# Side-chain replacements in a minibinder against a Methylococcaceae endonuclease

The target was an endonuclease from Methylococcaceae.

Target sequence: MNWSVYIILCTDGSLYTGVTTDMSRRYQQHTQGKGAKYFYGRKPKELVFLENGHSKRTACQREAAIKKLPKLKKLELIDLAKPLEFK

Starting binder sequence: SEKLRRLAFKLRILIHLIQQAGGHSARTKSIKRQARQAVAQGDLDAAQILFNKLVEVFKELEEEEKRRQQQQ

Nothing here was measured in a binding experiment; every structure and outcome is a computed prediction.

## 1. I13M

The replacement I13M, in helix 1 of the binder, was predicted to bind far worse than the starting design. I13 had nestled among target V48, L75 and I78, whereas the methionine mutant could not be placed reliably on the target. Both side chains are hydrophobic, so the difference probably lay in shape: compact, branched isoleucine may fill this patch better than a longer, flexible chain.

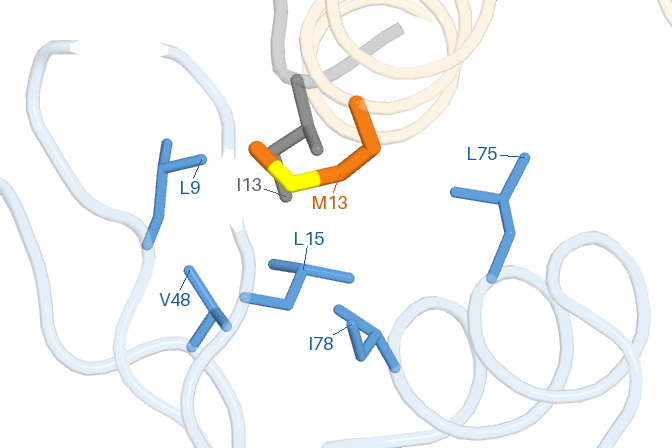
I13M near target V48, L75 and I78, with the old side chain in gray, the new one in orange and target residues in blue. Each close-up shows one of several predicted models, with close polar atoms joined by dashes; some don't hold up in repeat predictions, and the text doesn't count them.

## 2. R12H

Predicted binding was essentially unchanged by R12H in helix 1. The binder's arginine had formed a salt bridge with target E46, and histidine made a hydrogen bond to the same glutamate. A polar link to E46 therefore seemed sufficient, even without a full positive charge. The parent sequence kept R12.

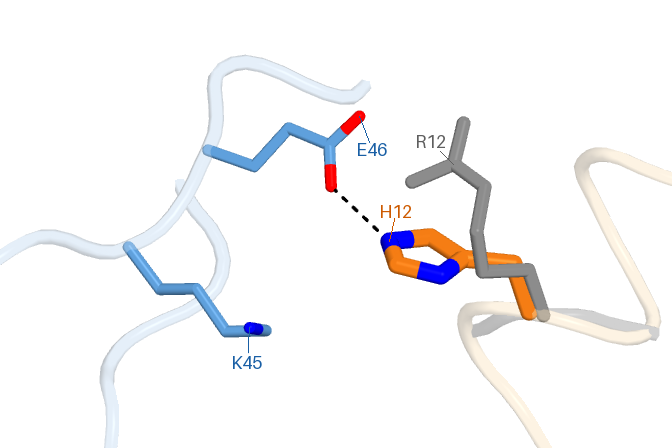
R12H beside target K45 and E46.

## 3. F58D

In helix 3, F58D was expected to hurt binding severely. The phenylalanine ring had rested against K71 and L72 on a target helix, and with aspartate no dependable binding arrangement emerged. A nearby lysine can make an acid look attractive, but short, charged aspartate is a poor cover for leucine or for the hydrocarbon stem of lysine, which likely mattered more.

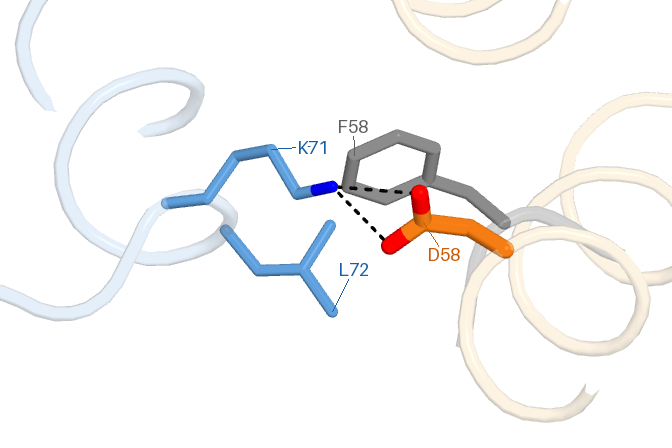
F58D with target K71 and L72.

## 4. R5W

The helix 1 mutant R5W was predicted to bind about as well as the parent sequence. Arginine had only grazed target P83, while tryptophan lay against it. Aromatic rings often pair well with proline, but this added contact brought no evident benefit, and the replacement was not kept.

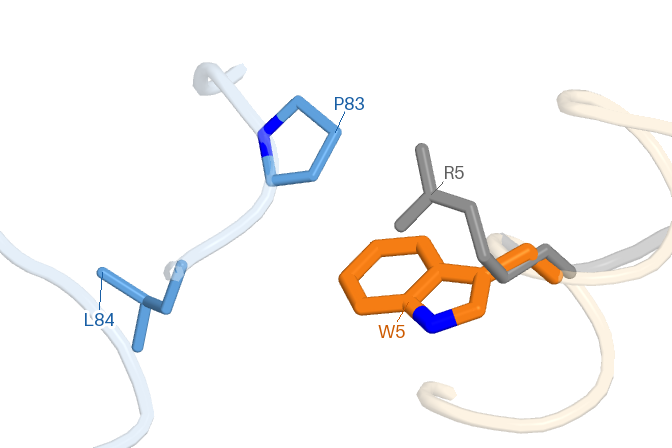
R5W near target P83 and L84.

## 5. R5Q

R5Q made no appreciable difference to predicted binding. Glutamine gave up the faint contact with target P83 and found no lasting partner. Together with the tryptophan result, this suggested that the starting design depended little on binder position 5. Arginine stayed.

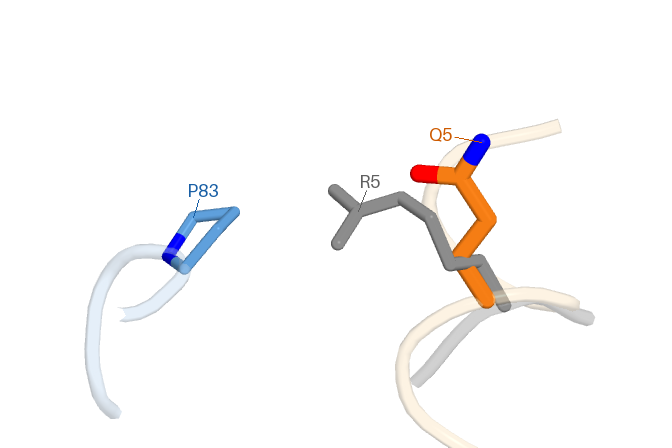
R5Q beside target P83.

## 6. R12Q

Predicted binding was sharply reduced by R12Q. The salt bridge to target E46 disappeared, and glutamine merely brushed target L9 and K45. One helical turn away, binder H16 lost its contact with target L9 and its hydrogen bonds to the backbone of C10 and T11, although binder L17 gained contact with target K71. Since histidine had held E46 and been tolerated, losing that link was a plausible cause.

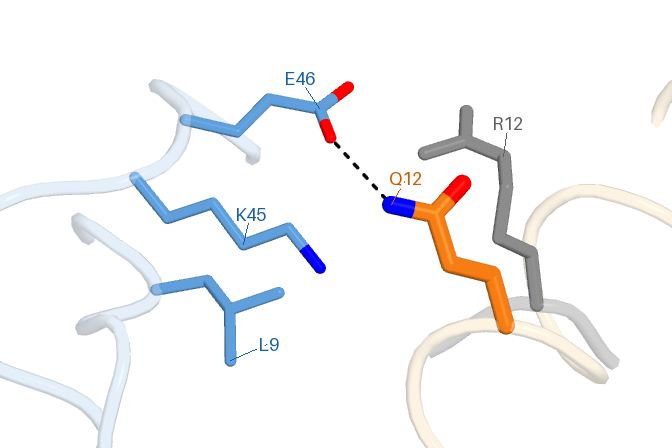
R12Q with target L9, K45 and E46.

## 7. K10W

With K10W in helix 1, the binder was predicted to bind much more weakly. Lysine had lain along target L75 and D79 and formed a salt bridge with the aspartate, a good use of its greasy stem and charged tip. The mutant had no trustworthy placement. Lost charge or the bulk of the indole ring could have been responsible.

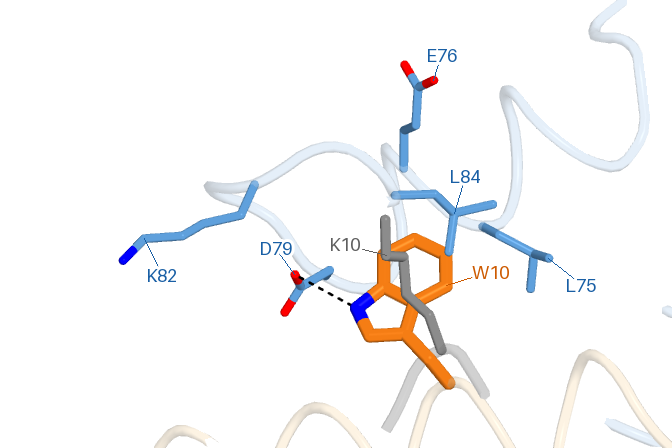
K10W among target L75, E76, D79, K82 and L84.

## 8. F58M

F58M was expected neither to help nor to hurt, and was not carried forward. Methionine covered target K71 and L72 as phenylalanine had, consistent with a need for nonpolar surface there. Elsewhere, binder H16 gained contact with target G13, and binder L17 with target L15 and K71. Binder K10 left target L75, and H16 lost its hydrogen bonds to the target backbone, so those bonds appeared dispensable in this setting.

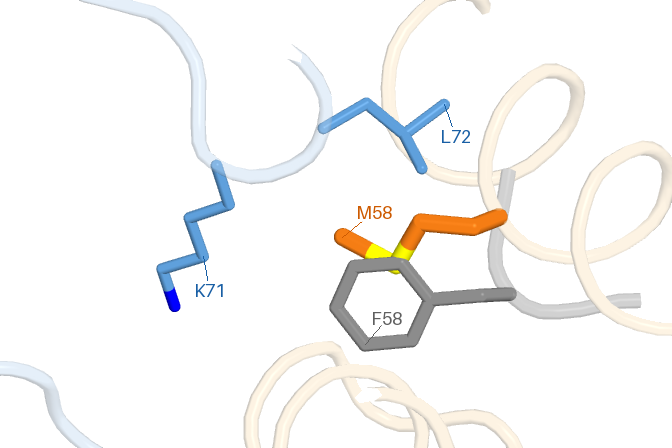
F58M next to target K71 and L72.

## 9. K10E

The charge reversal K10E was predicted to bind far worse. It put a carboxylate where lysine had paired with target D79 and touched L75, and the complex could no longer be modelled with confidence. Repulsion from D79 was a reasonable inference, although the tryptophan result showed that a replacement here did not have to be negative to be costly.

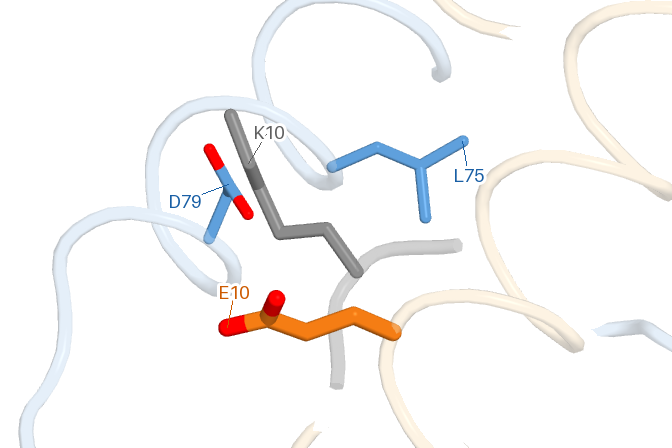
K10E near target L75 and D79.

## 10. Q20L

Q20L, toward the end of helix 1, greatly reduced predicted binding. Glutamine had lain across the target loop formed by T11, D12 and G13, while the leucine mutant had no reliable position on the target. Leucine is nonpolar and branches closer to the backbone, and this mutant alone could not distinguish the effect of polarity from that of shape.

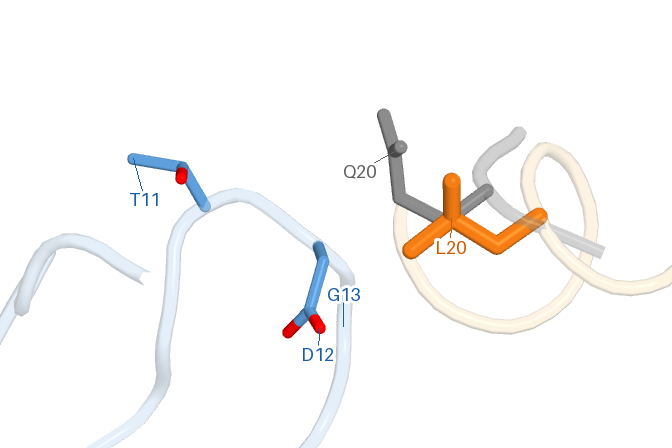
Q20L at target T11, D12 and G13.

## 11. Q20M

Q20M was predicted to bind better, and this mutant became the parent sequence. Methionine stayed against target D12 and G13 but dropped glutamine's contact with T11, so the contacts did not readily explain the gain. The result did argue against lost polarity as the trouble with leucine. Glutamine and methionine both extend on a slender, flexible stem, which may let them follow the loop's surface.

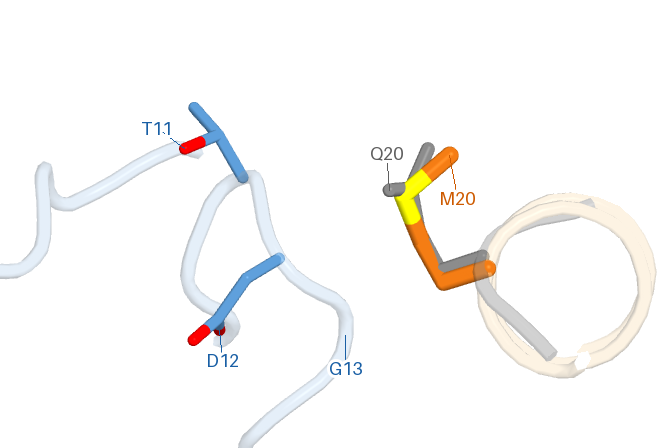
Q20M at target T11, D12 and G13.

## 12. F9Y

Adding F9Y in helix 1 improved predicted binding, and the parent sequence now carried F9Y/Q20M. Phenylalanine had touched target V48 and I78. Tyrosine left V48, kept I78, reached L80, K82 and P83, and formed a hydrogen bond with E46. Its hydroxyl plausibly anchored the ring while preserving aromatic packing.

Binder R6 also gained a salt bridge with target D79 and contact with L80. These additions apparently outweighed the contacts lost between binder H16 and target T11, and between binder F51 and target L75.

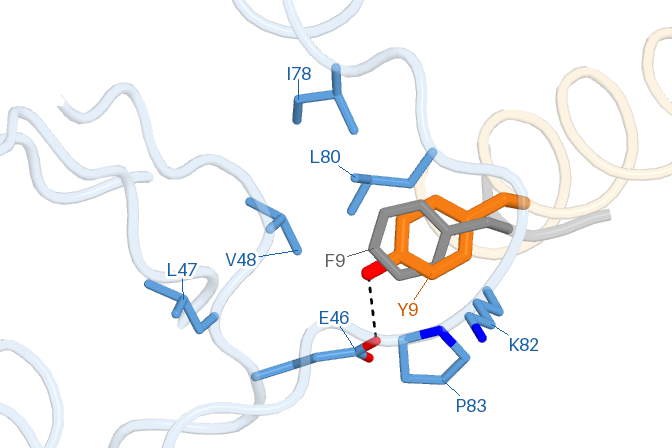
F9Y among target E46, V48, I78, L80, K82 and P83.

## 13. R6I

Against the new parent sequence, R6I in helix 1 was predicted to bind much more weakly. Arginine had stretched along target D79, L80 and A81, holding D79 through a salt bridge and a hydrogen bond to its backbone. Isoleucine only skimmed target I78, and binder R5, Y9 and I13 also lost contacts. A short hydrocarbon side chain cannot supply those polar bonds, which probably helped seat this end of the helix.

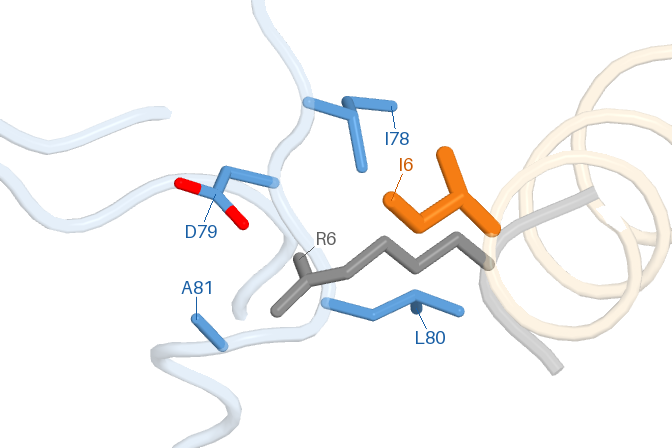
R6I with target I78, D79, L80 and A81.

## 14. F58L

F58L was expected to hurt binding badly. Leucine kept the contact with target L72 but no longer reached K71. Binder L17 picked up K71, while binder R5 and R6 lost target A81 and binder Y9 lost target P83. Hydrophobicity alone thus seemed insufficient at position 58. Phenylalanine and methionine had both spanned K71 and L72, pointing to reach as well, though methionine was tested in an earlier parent sequence.

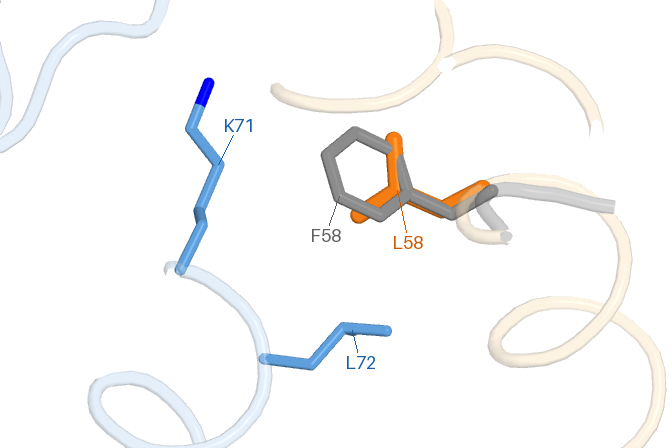
F58L beside target K71 and L72.

## 15. L17Q

The helix 1 mutant L17Q was predicted to bind worse. Like leucine, glutamine sat against target G13, and it added a hydrogen bond to that residue's backbone. Binder H16 lost target K45, while binder F51 regained target L75. An amide must shed water to enter an interface, and the new hydrogen bond may not have repaid that cost. Leucine was retained.

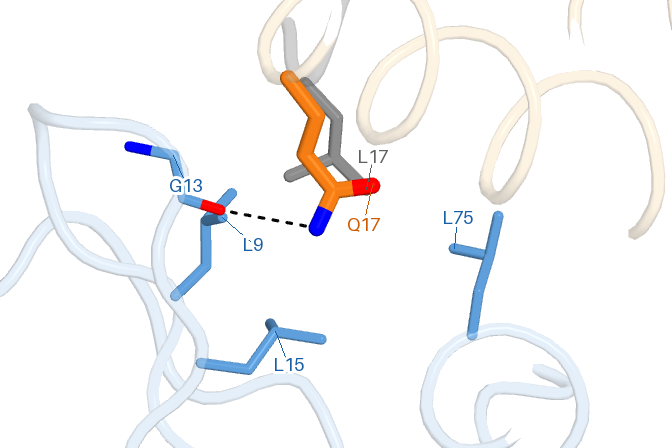
L17Q near target L9, G13, L15 and L75.

## 16. E2L

Predicted binding stayed about level with E2L, at the start of helix 1. Glutamate and leucine each made only glancing contact with target A81. The position probably lay too far toward the rim for even this large chemical change to matter, and the parent sequence kept E2.

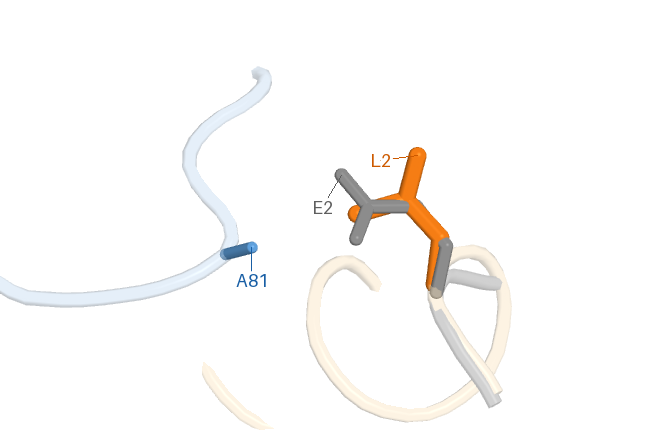
E2L beside target A81.

## 17. Y9L

Y9L was predicted to bind far more weakly. The binder's new leucine touched the target's L9 and V48, giving up tyrosine's hydrogen bond to E46 and its contacts with I78, L80, K82 and P83. Among other shifts, binder R6 lost its salt bridge to target D79 and binder K10 gained one. Leucine presumably lacked both the breadth and the polar tip needed to link the target's strand and loop.

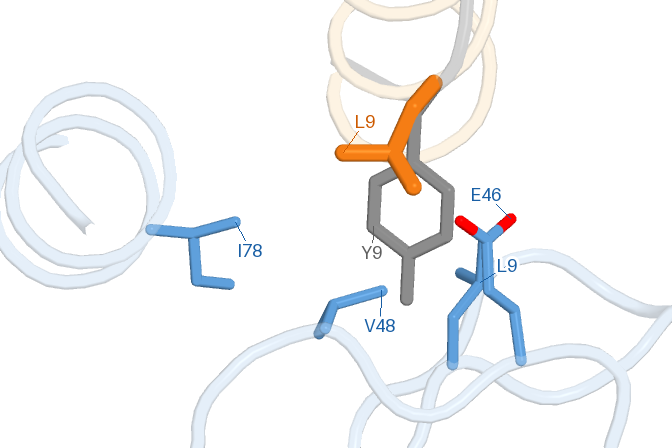
Y9L, with the old binder laid onto the new pose, near target L9, E46, V48 and I78.

## 18. R5F

A large reduction in predicted binding followed R5F. In the current parent sequence, R5 leaned on target A81, whereas phenylalanine made only a fleeting contact with target L80. Tryptophan and glutamine had been tolerated in the starting design, so position 5 may have become more important as the interface shifted. The small change in contacts did not fully explain so large an effect.

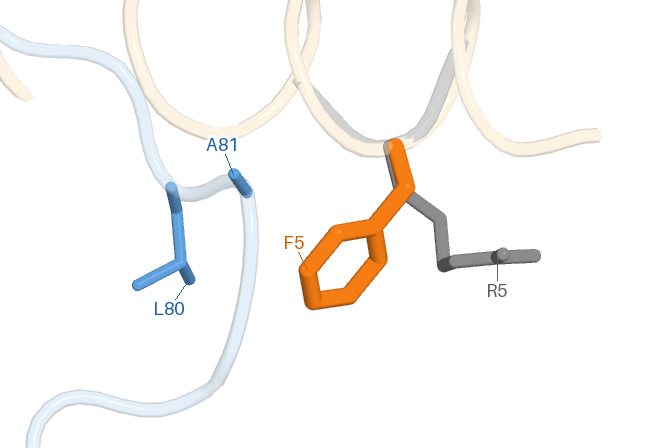
R5F with target L80 and A81.

## 19. K10R

K10R was predicted to bind much worse. Lysine in this parent sequence rested on target L75, without its earlier salt bridge. Arginine instead hydrogen-bonded to the L75 backbone and lay against D79, while binder R5 lost target A81 and binder Y9 lost target K82. Positive charge was evidently not enough. With tryptophan and glutamate also disfavored, lysine's narrow shape may have been part of its value.

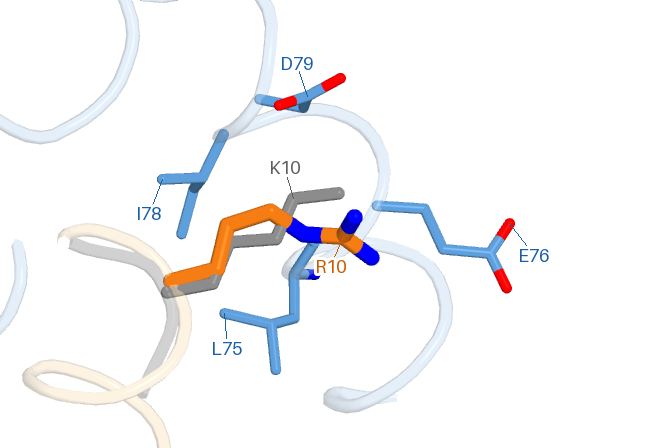
K10R among target L75, E76, I78 and D79.

## The final design and what the target favors

The best design was F9Y/Q20M, which had a confidently modelled interface and was predicted to bind far better than the start.

Final binder sequence: SEKLRRLAYKLRILIHLIQMAGGHSARTKSIKRQARQAVAQGDLDAAQILFNKLVEVFKELEEEEKRRQQQQ

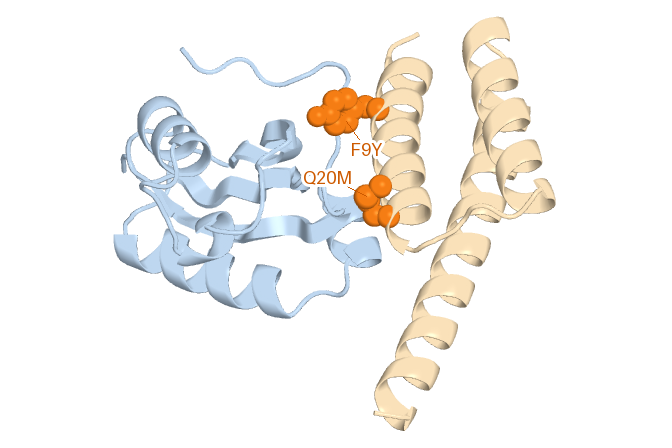
The whole final complex, with the target in pale blue, the binder in pale orange and the changed side chains, Y9 and M20, as orange spheres.

The predictions favored an interface carried mainly by binder helix 1. At its hydrophobic center, I13 fitted among target L9, V48, L75 and I78, while binder K10 and L14 flanked L75. Position 9 did best with tyrosine, whose ring met the target's I78 to P83 loop and whose hydroxyl could pair with E46. Toward the other end, nonpolar L17 and flexible, unbranched M20 suited the target loop around G13.

The favored polar anchors faced the target's acids: arginine at binder position 6 for D79, and arginine or histidine at position 12 for E46. On helix 3, V55 and K59 met target L72, and position 58 called for a hydrophobic side chain long enough to cover K71 too, such as phenylalanine or methionine.

The predictions argued against acids at binder positions 10 and 58, leucine at 9, 20 and 58, isoleucine at 6, glutamine at 12 and 17, and phenylalanine at 5. Even the conservative replacements I13M and K10R were strongly disfavored, so shape and reach appeared to matter as much as chemical class.